Scientist: The target is an alcohol dehydrogenase from Actinomycetota, possibly just one domain of it: MRSDQRLCTRNGCREEARVALTFQYANSVIWVDHLSDERRPQVYEFCEIHWNRFAPPTGWTLEDRRRTVVLPFVHRLAG

The starting nanobody, numbered sequentially like the target, is: EVQLVESGGGLVQAGGSLRLSCVASGIISSNGLLAWYRQPPGNERDWVATIDASGTHYADSVKGRFTVSRDNAKNTLYLQMNSLEPEDTATYYCWDFQNDIWGQGTLVTVSS

Modelled complex:
């Protein structure tokens, strides 16, 4: 039996959330992150199935930050 | 199954106003992300405005002139467009992120 605590945002989906999506409206970019400790209203959370099928709308790009290494003296590269 | 239908487009003179509607024929989230995009003739589809759980958001080119709103009882997303300019001429589309569906579009033509 699956926990009801943190479900996928896709309408009608009962799968557990795995990936966090944040819309950055000024630049038409969707940030992709690991789930944070606290669910936020502006952050959408997809299960693995819906994440694997997701494509951004035309004119928007995905910036996957889950595997980006951020160092104090190194510029983080998009994409 | 959810379908989105836009309406309210037409021909208007510069400086005029139009109100677009996007009616959903199905269940949409009351706090879900709904957005307006537009495709000017010969150009790609550009983001215009979004309403989501955090509020309303606007592209710089329409801030102060356009207002997005929703009526959850009617499953309807609105775009109030004021002070229209010829550069606002486009086909306007609504988008429901949580269902990943688009409407068919409504044409707005702004004449000088």
């Amino acid at each position: 039996m699956r926990s009801d605590q943190r479900l996928c945002t896709r309408n009608g989906c009962r799968e557990e959330a795995r990936v966090a999506l944040t819309f950055q409206y000024a630049n038409s970019v969707i940030w992709v992150d690991h789930l944070s400790d606290e669910r936020r209203p502006q952050v959408y959370e997809f299960c693995e199935i819906h994440w694997n099928r997701f494509a951004p709308p035309t004119g928007w790009t995905l910036e996957d930050r889950r595997r980006t290494v951020v160092l104090p003296f190194v510029h983080r590269l998009a994409g | 199954e959810v379908q989105l239908v836009e309406s309210g487009g037409g021909l208007v003179q510069a400086g005029g106003s139009l109100r677009l509607s996007c009616v959903a024929s199905g269940i949409i989230s009351s706090n879900g992300l709904l957005a307006w995009y537009r495709q000017p003739p010969g150009n790609e589809r550009d983001w215009v405005a979004t309403i989501d759980a955090s509020g309303t958001h606007y592209a710089d080119s329409v801030k102060g002139r356009f207002t997005v709103s929703r009526d959850n009882a009617k499953n309807t997303l609105y775009l109030q467009m004021n002070s229209l300019e010829p550069e606002d001429t486009a086909t306007y589309y609504c988008w429901d992120f949580q269902n990943d569906i688009w409407g068919q579009g409504t044409l707005v033509t702004v004449s000088s």

All structures and outcomes here are computed predictions, untested by experiment.

What do N31D in CDR1 and A53Y and H57L in CDR2 do in the first trial?

Colleague: Together they are predicted to strengthen binding. N31 only grazes the target's Y44, whereas D31 forms a salt bridge with R10 and hydrogen bonds to N11 and Y44. Y53 trades alanine's contact with target P41 for packing against T9, V43 and Y44. L57 keeps histidine's contact with target Y25 and adds Q42. The pose shifts too, so no mutation takes sole credit. This becomes the parent.

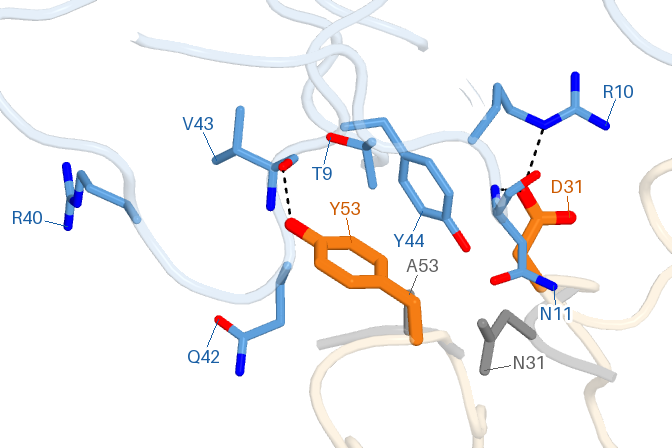
A53Y and N31D near target R10, N11, V43 and Y44, with the old binder laid onto the new pose, old side chains gray, new ones orange and target residues blue. Dashes in these pictures mark polar contacts in a single prediction; some don't hold up in repeat predictions, and the text doesn't count them.

Scientist: What about S29E alone, in CDR1?

Colleague: It is predicted to strengthen binding greatly and is carried forward. Serine has no stable contact, but glutamate takes over the salt bridge to target R10 from the binder's D31 and hydrogen-bonds to the N11 backbone. Its length and negative charge probably suit this arginine-bearing loop.

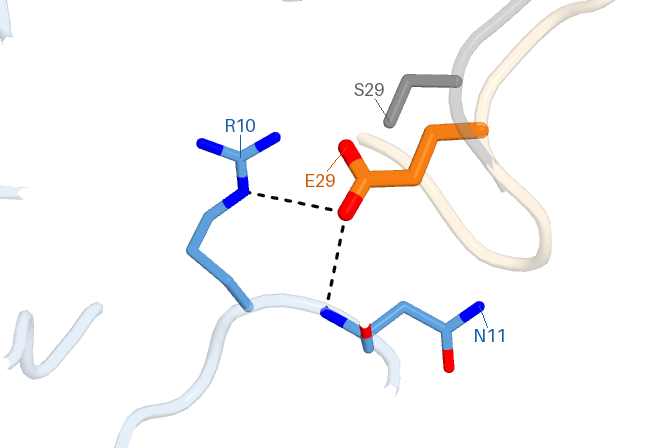
S29E beside target R10 and N11.

Scientist: And E29S, with D52E and S54N in CDR2?

Colleague: That set is predicted to weaken binding sharply. S29 gives up the salt bridge to target R10. The longer E52 hydrogen-bonds to target Y25 instead of Q42, and N54 loses serine's hydrogen bonds to Q42. Both loops give something up, and the parent stays.

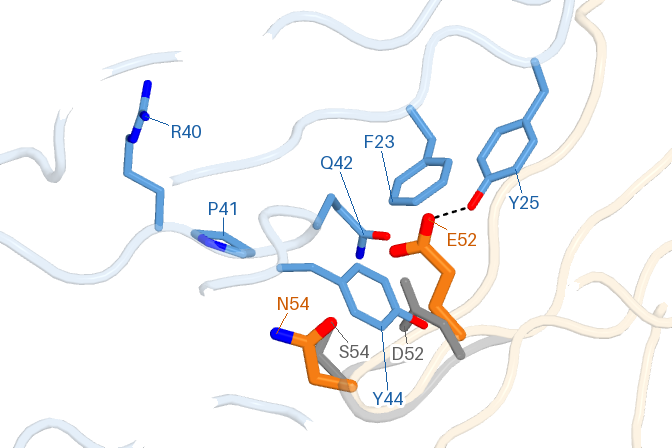
D52E and S54N near target Y25, P41, Q42 and Y44.

Scientist: How do D52Q, S54T and T56E fare, all in CDR2?

Colleague: They are predicted to weaken binding considerably. Q52 bonds to target Y25 and the Q42 backbone, while T54 swaps serine's bonds to Q42 for one to the P41 backbone. E56 loses threonine's faint touch on Q42. The new hydrogen bonds apparently don't replace the original arrangement.

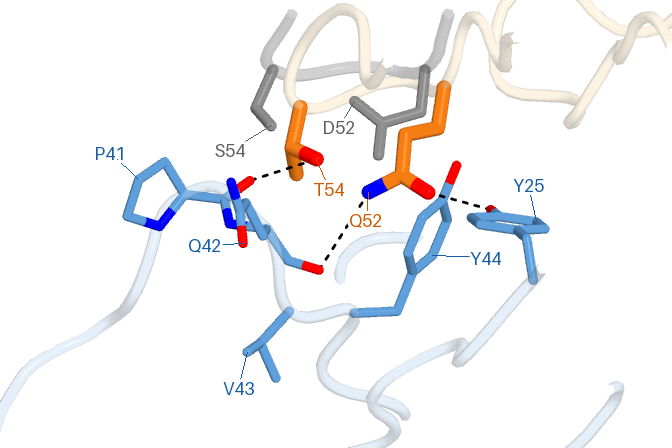
D52Q and S54T with target Y25, P41, Q42 and Y44.

Scientist: Suppose the parent gets S30T, Y53R and T56Y.

Colleague: Binding is predicted to weaken greatly, and no reliable pose emerges. In the parent, S30 and T56 only brush the target, while Y53 lies against its T9, V43 and Y44. Replacing that ring with a flexible, charged chain is a plausible cause, though unproven.

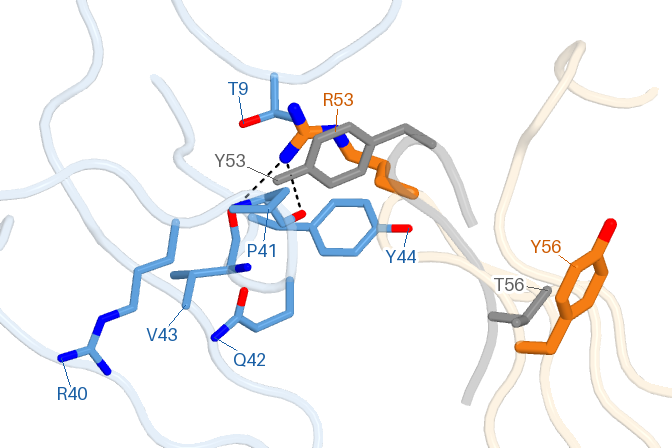
Y53R and T56Y near target T9, Q42, V43 and Y44.

Scientist: What happens with G32P and L33S in CDR1, plus D100P in CDR3?

Colleague: They are predicted to weaken binding severely, leaving the pose uncertain. The parent's G32 skims target Y44, L33 sits against F23, Y25 and Y44, and D100 hydrogen-bonds to T58. Serine offers little nonpolar surface, and the prolines restrict the backbone, so any of them could be responsible.

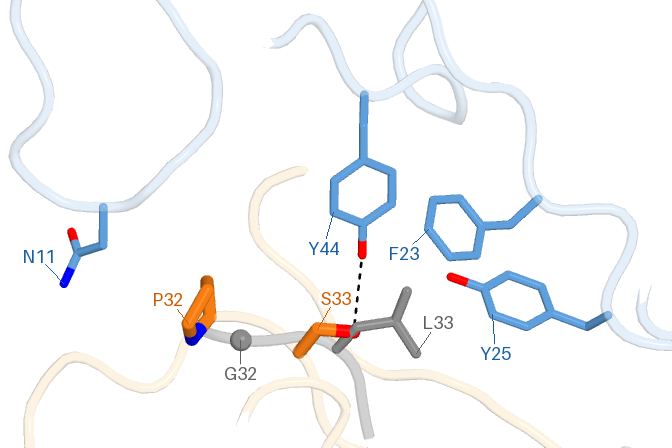
L33S and G32P beside target F23, Y25 and Y44.

Scientist: Take T50N in CDR2, with W95Y and F97L in CDR3.

Colleague: This trial is predicted to weaken binding substantially. N50 still meets target Y25, but Y95 hardly reaches P57 and W60, which tryptophan covers. L97 keeps target F23 and P57 and adds Y25 and W60, but loses F54. Smaller side chains may fill this hydrophobic surface less well.

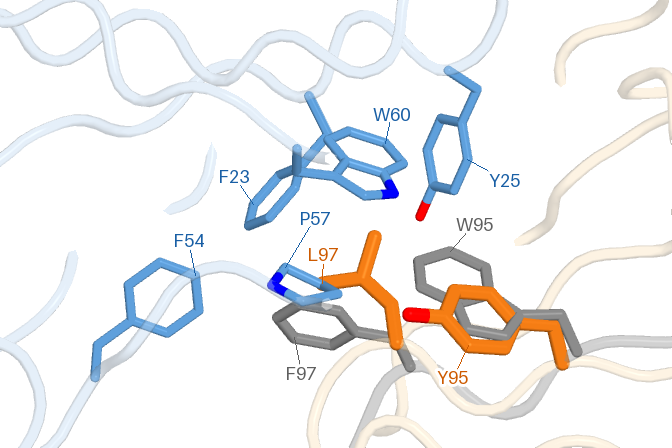
F97L and W95Y among target F23, Y25, F54, P57 and W60.

Scientist: And W95Y paired with S30I?

Colleague: The pair is predicted to weaken binding greatly, with no dependable pose. Losing tryptophan's broad ring against target P57 and W60 would fit both W95Y trials. However, isoleucine also replaces a small polar residue near target N11, so the cause isn't isolated.

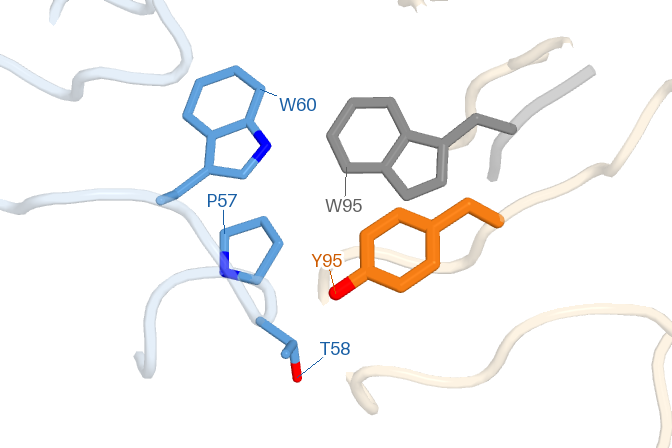
W95Y beside target P57, T58 and W60.

Scientist: What do L33Q, S54P and D100N do, one in each CDR?

Colleague: They are predicted to weaken binding markedly. Q33 still touches target F23 and Y44 and bonds to Y25, but puts a polar amide among aromatic rings. P54 packs against target Q42 and Y44 without serine's hydrogen bonds, and N100 loses aspartate's bonds to T58.

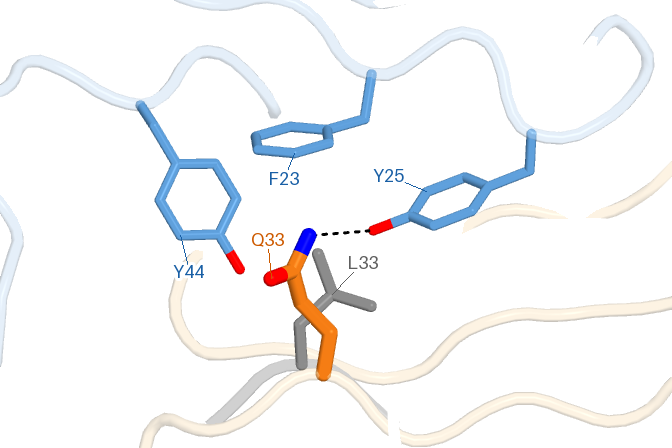
L33Q among target F23, Y25 and Y44.

Scientist: How about D52M by itself?

Colleague: That alone is predicted to weaken binding drastically, and the model can't place the binder with confidence. Aspartate hydrogen-bonds to target Q42 and rests against Y44. Methionine is longer and nonpolar, so the position probably needs a short polar group.

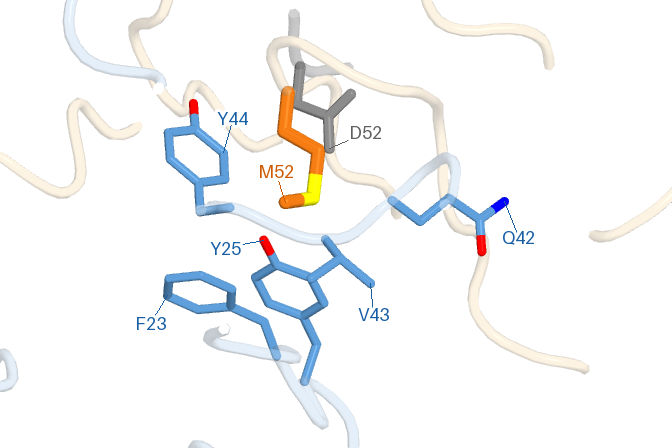
D52M near target Y25, Q42 and Y44.

Scientist: And L33V alone?

Colleague: Valine is predicted to weaken binding greatly. It retains leucine's contacts with target Y25 and Y44 but loses F23, and hydrogen bonds to R10 and Q42 disappear elsewhere. Being one carbon smaller, it seems unable to span this aromatic cluster.

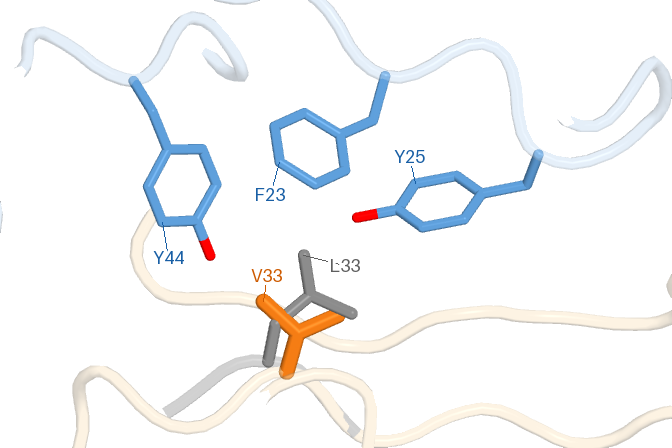
L33V with target F23, Y25 and Y44.

Scientist: What comes of S54R with F97M?

Colleague: They are predicted to weaken binding steeply. R54 exchanges serine's bonds to target Q42 for bonds to the R40 and V43 backbone, but brings positive charge near R39, which likely repels it. M97 keeps target F23 and P57 but loses phenylalanine's contact with F54.

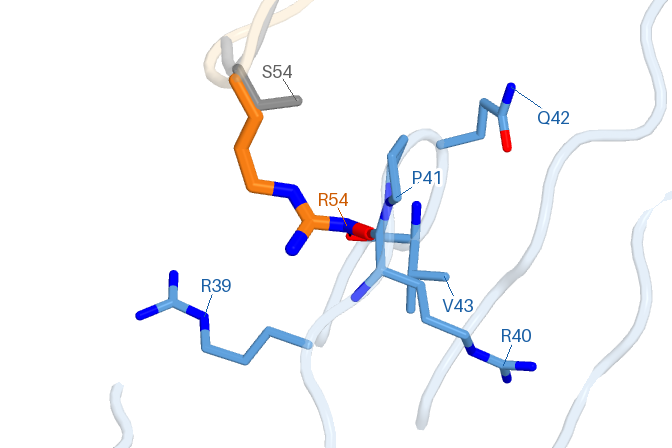
S54R near target R39, R40, Q42 and V43.

Scientist: What does T50M do on its own?

Colleague: It is predicted to weaken binding heavily, and no trustworthy pose results. Threonine sits against target Y25. The longer methionine may crowd that ring, though there are no new contacts to confirm this.

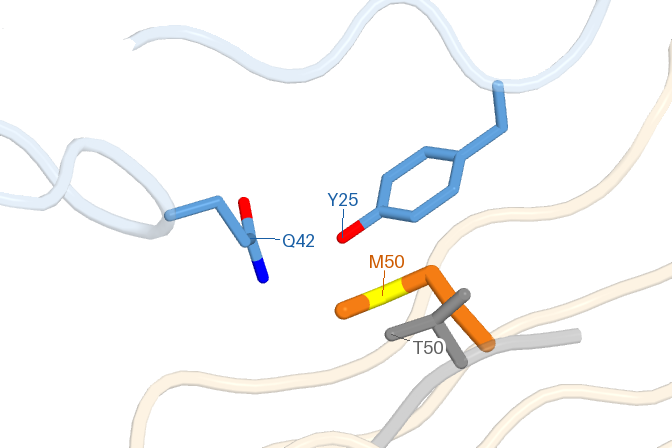
T50M beside target Y25 and Q42.

Scientist: And D52E with Q98G in CDR3?

Colleague: This combination is predicted to weaken binding by a wide margin. E52 touches target Q42 and Y44 but lacks aspartate's hydrogen bond to Q42, and the binder's S54 loses a bond to that residue too. Glycine removes glutamine's bond to target R10. Keeping the charge at 52 may not be enough.

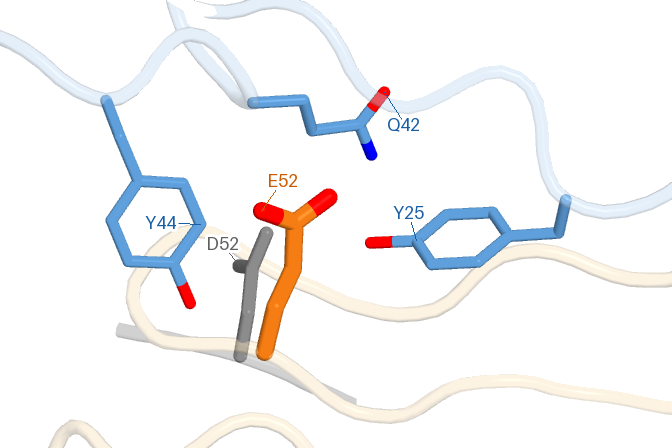
D52E near target Y25, Q42 and Y44.

Scientist: What about L33I with Q98F?

Colleague: These are predicted to strengthen binding, giving a new parent. Isoleucine keeps leucine's contacts with target F23, Y25 and Y44. F98 trades a hydrogen bond to target R10 for packing against R10, Y44, F46 and F54, a largely aromatic patch suited to a ring. That may explain the gain, but neither mutation appears alone. The binder's E29 now hydrogen-bonds to target N11, leaving the R10 salt bridge to D31.

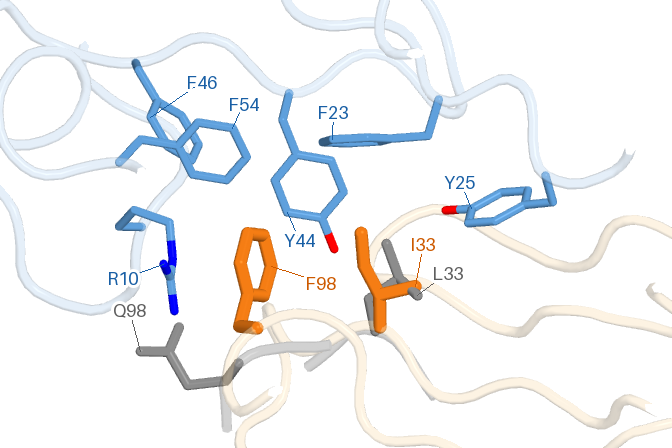
L33I and Q98F among target R10, F23, Y25, Y44, F46 and F54.

Scientist: How does that parent respond to E29N and D31L?

Colleague: They are predicted to weaken binding, so it stays as it is. N29 touches target N11 without glutamate's hydrogen bond. L31 packs against target T9 and N11 and keeps the backbone bond to Y44, but loses the R10 salt bridge and the bonds to N11. This polar loop seems to prefer acidic partners.

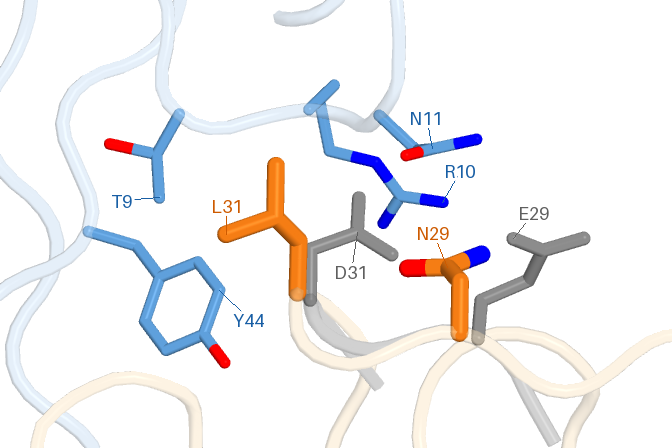
D31L and E29N near target T9, R10, N11 and Y44.

Scientist: And D31N with Y53P?

Colleague: That pair is predicted to weaken binding strongly. Neutral N31 bonds to the target's T9 backbone instead of N11, and the R10 salt bridge passes to the binder's E29. P53 touches only target Y44, losing tyrosine's packing with T9 and V43. Proline also lacks a backbone NH, which may explain the lost bond to Y44.

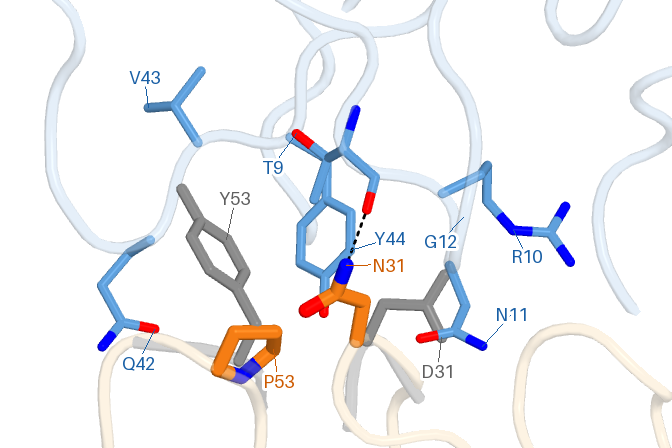
D31N and Y53P near target T9, R10, N11, V43 and Y44.

Scientist: Consider G32V, I33Y and D52F.

Colleague: Binding is predicted to weaken substantially. V32 loses glycine's backbone bond to target Y44, and Y33 keeps only Y44, losing F23 and Y25. F52 adds target Y25 to aspartate's contacts with Q42 and Y44. The extra bulk probably fits poorly, even beside aromatic residues.

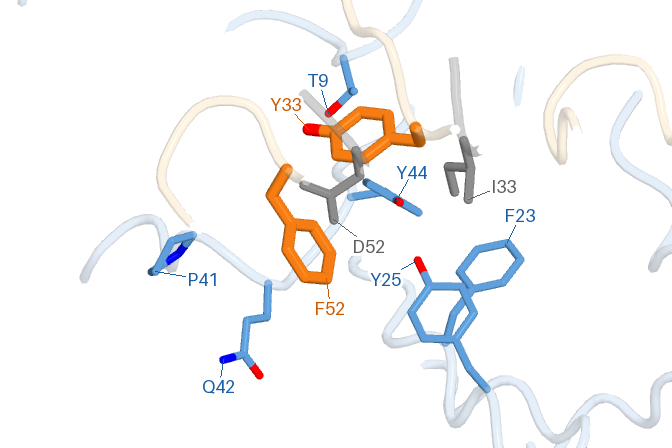
I33Y and D52F with target F23, Y25, Q42 and Y44.

Scientist: What about G32R, Y53N and D100K?

Colleague: They are predicted to weaken binding greatly. R32 loses the backbone bond to target Y44. N53 keeps its own but gives up tyrosine's packing. K100 still touches target P57, bonding to the A55 backbone instead of T58. Any of these losses could contribute.

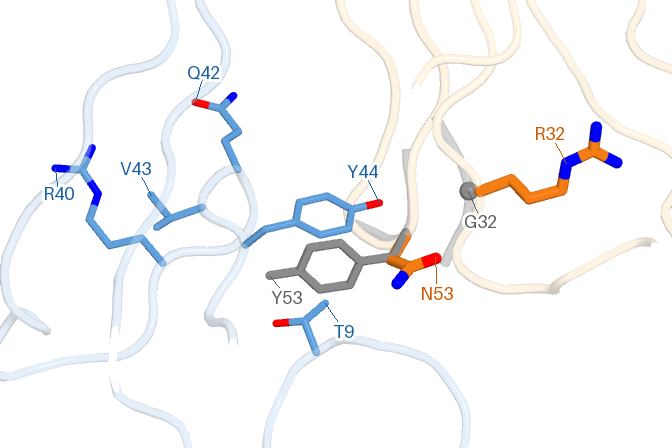
Y53N and G32R near target T9, V43 and Y44.

Scientist: Which design is best overall?

Colleague: The one carrying S29E, N31D, L33I, A53Y, H57L and Q98F. It is predicted to bind far more strongly than the start, with a confidently modelled interface. Its sequence is: EVQLVESGGGLVQAGGSLRLSCVASGIIESDGILAWYRQPPGNERDWVATIDYSGTLYADSVKGRFTVSRDNAKNTLYLQMNSLEPEDTATYYCWDFFNDIWGQGTLVTVSS

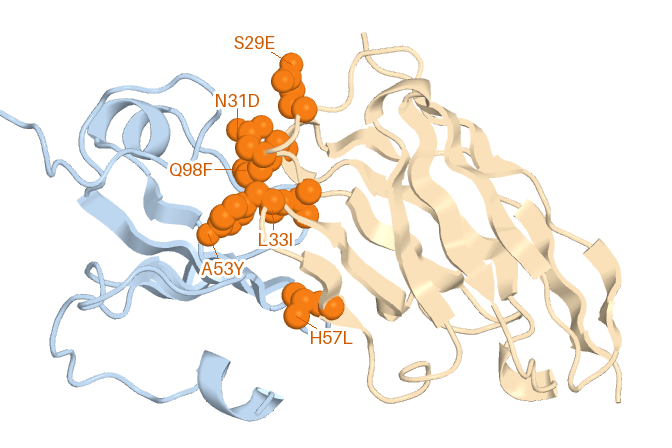
The whole final complex, with the target pale blue, the binder pale orange and side chains that differ from the start as orange spheres.

Scientist: So what does this target want from a binder?

Colleague: The predictions favor acidic residues at binder positions 29 and 31, facing the target's R10 and N11, and a hydrophobic core. There, isoleucine or leucine at 33 spans target F23, Y25 and Y44, while the binder's W95, F97 and F98 together cover target F46, F54, P57 and W60.

Around the target's Y44, they favor glycine at binder position 32 and tyrosine at 53, both making backbone hydrogen bonds. Compact polar side chains suit the neighboring positions: the binder's T50 against target Y25, and D52 and S54 beside Q42. In CDR3, D100 supplies hydrogen bonds to target T58.

The clearest things to avoid, each shown by a single mutation, are methionine at 50 or 52 and valine at 33. Combined mutations argue more tentatively against smaller side chains at 53, 95 or 97, prolines in the contacting loops, and positive charge near the target's R39.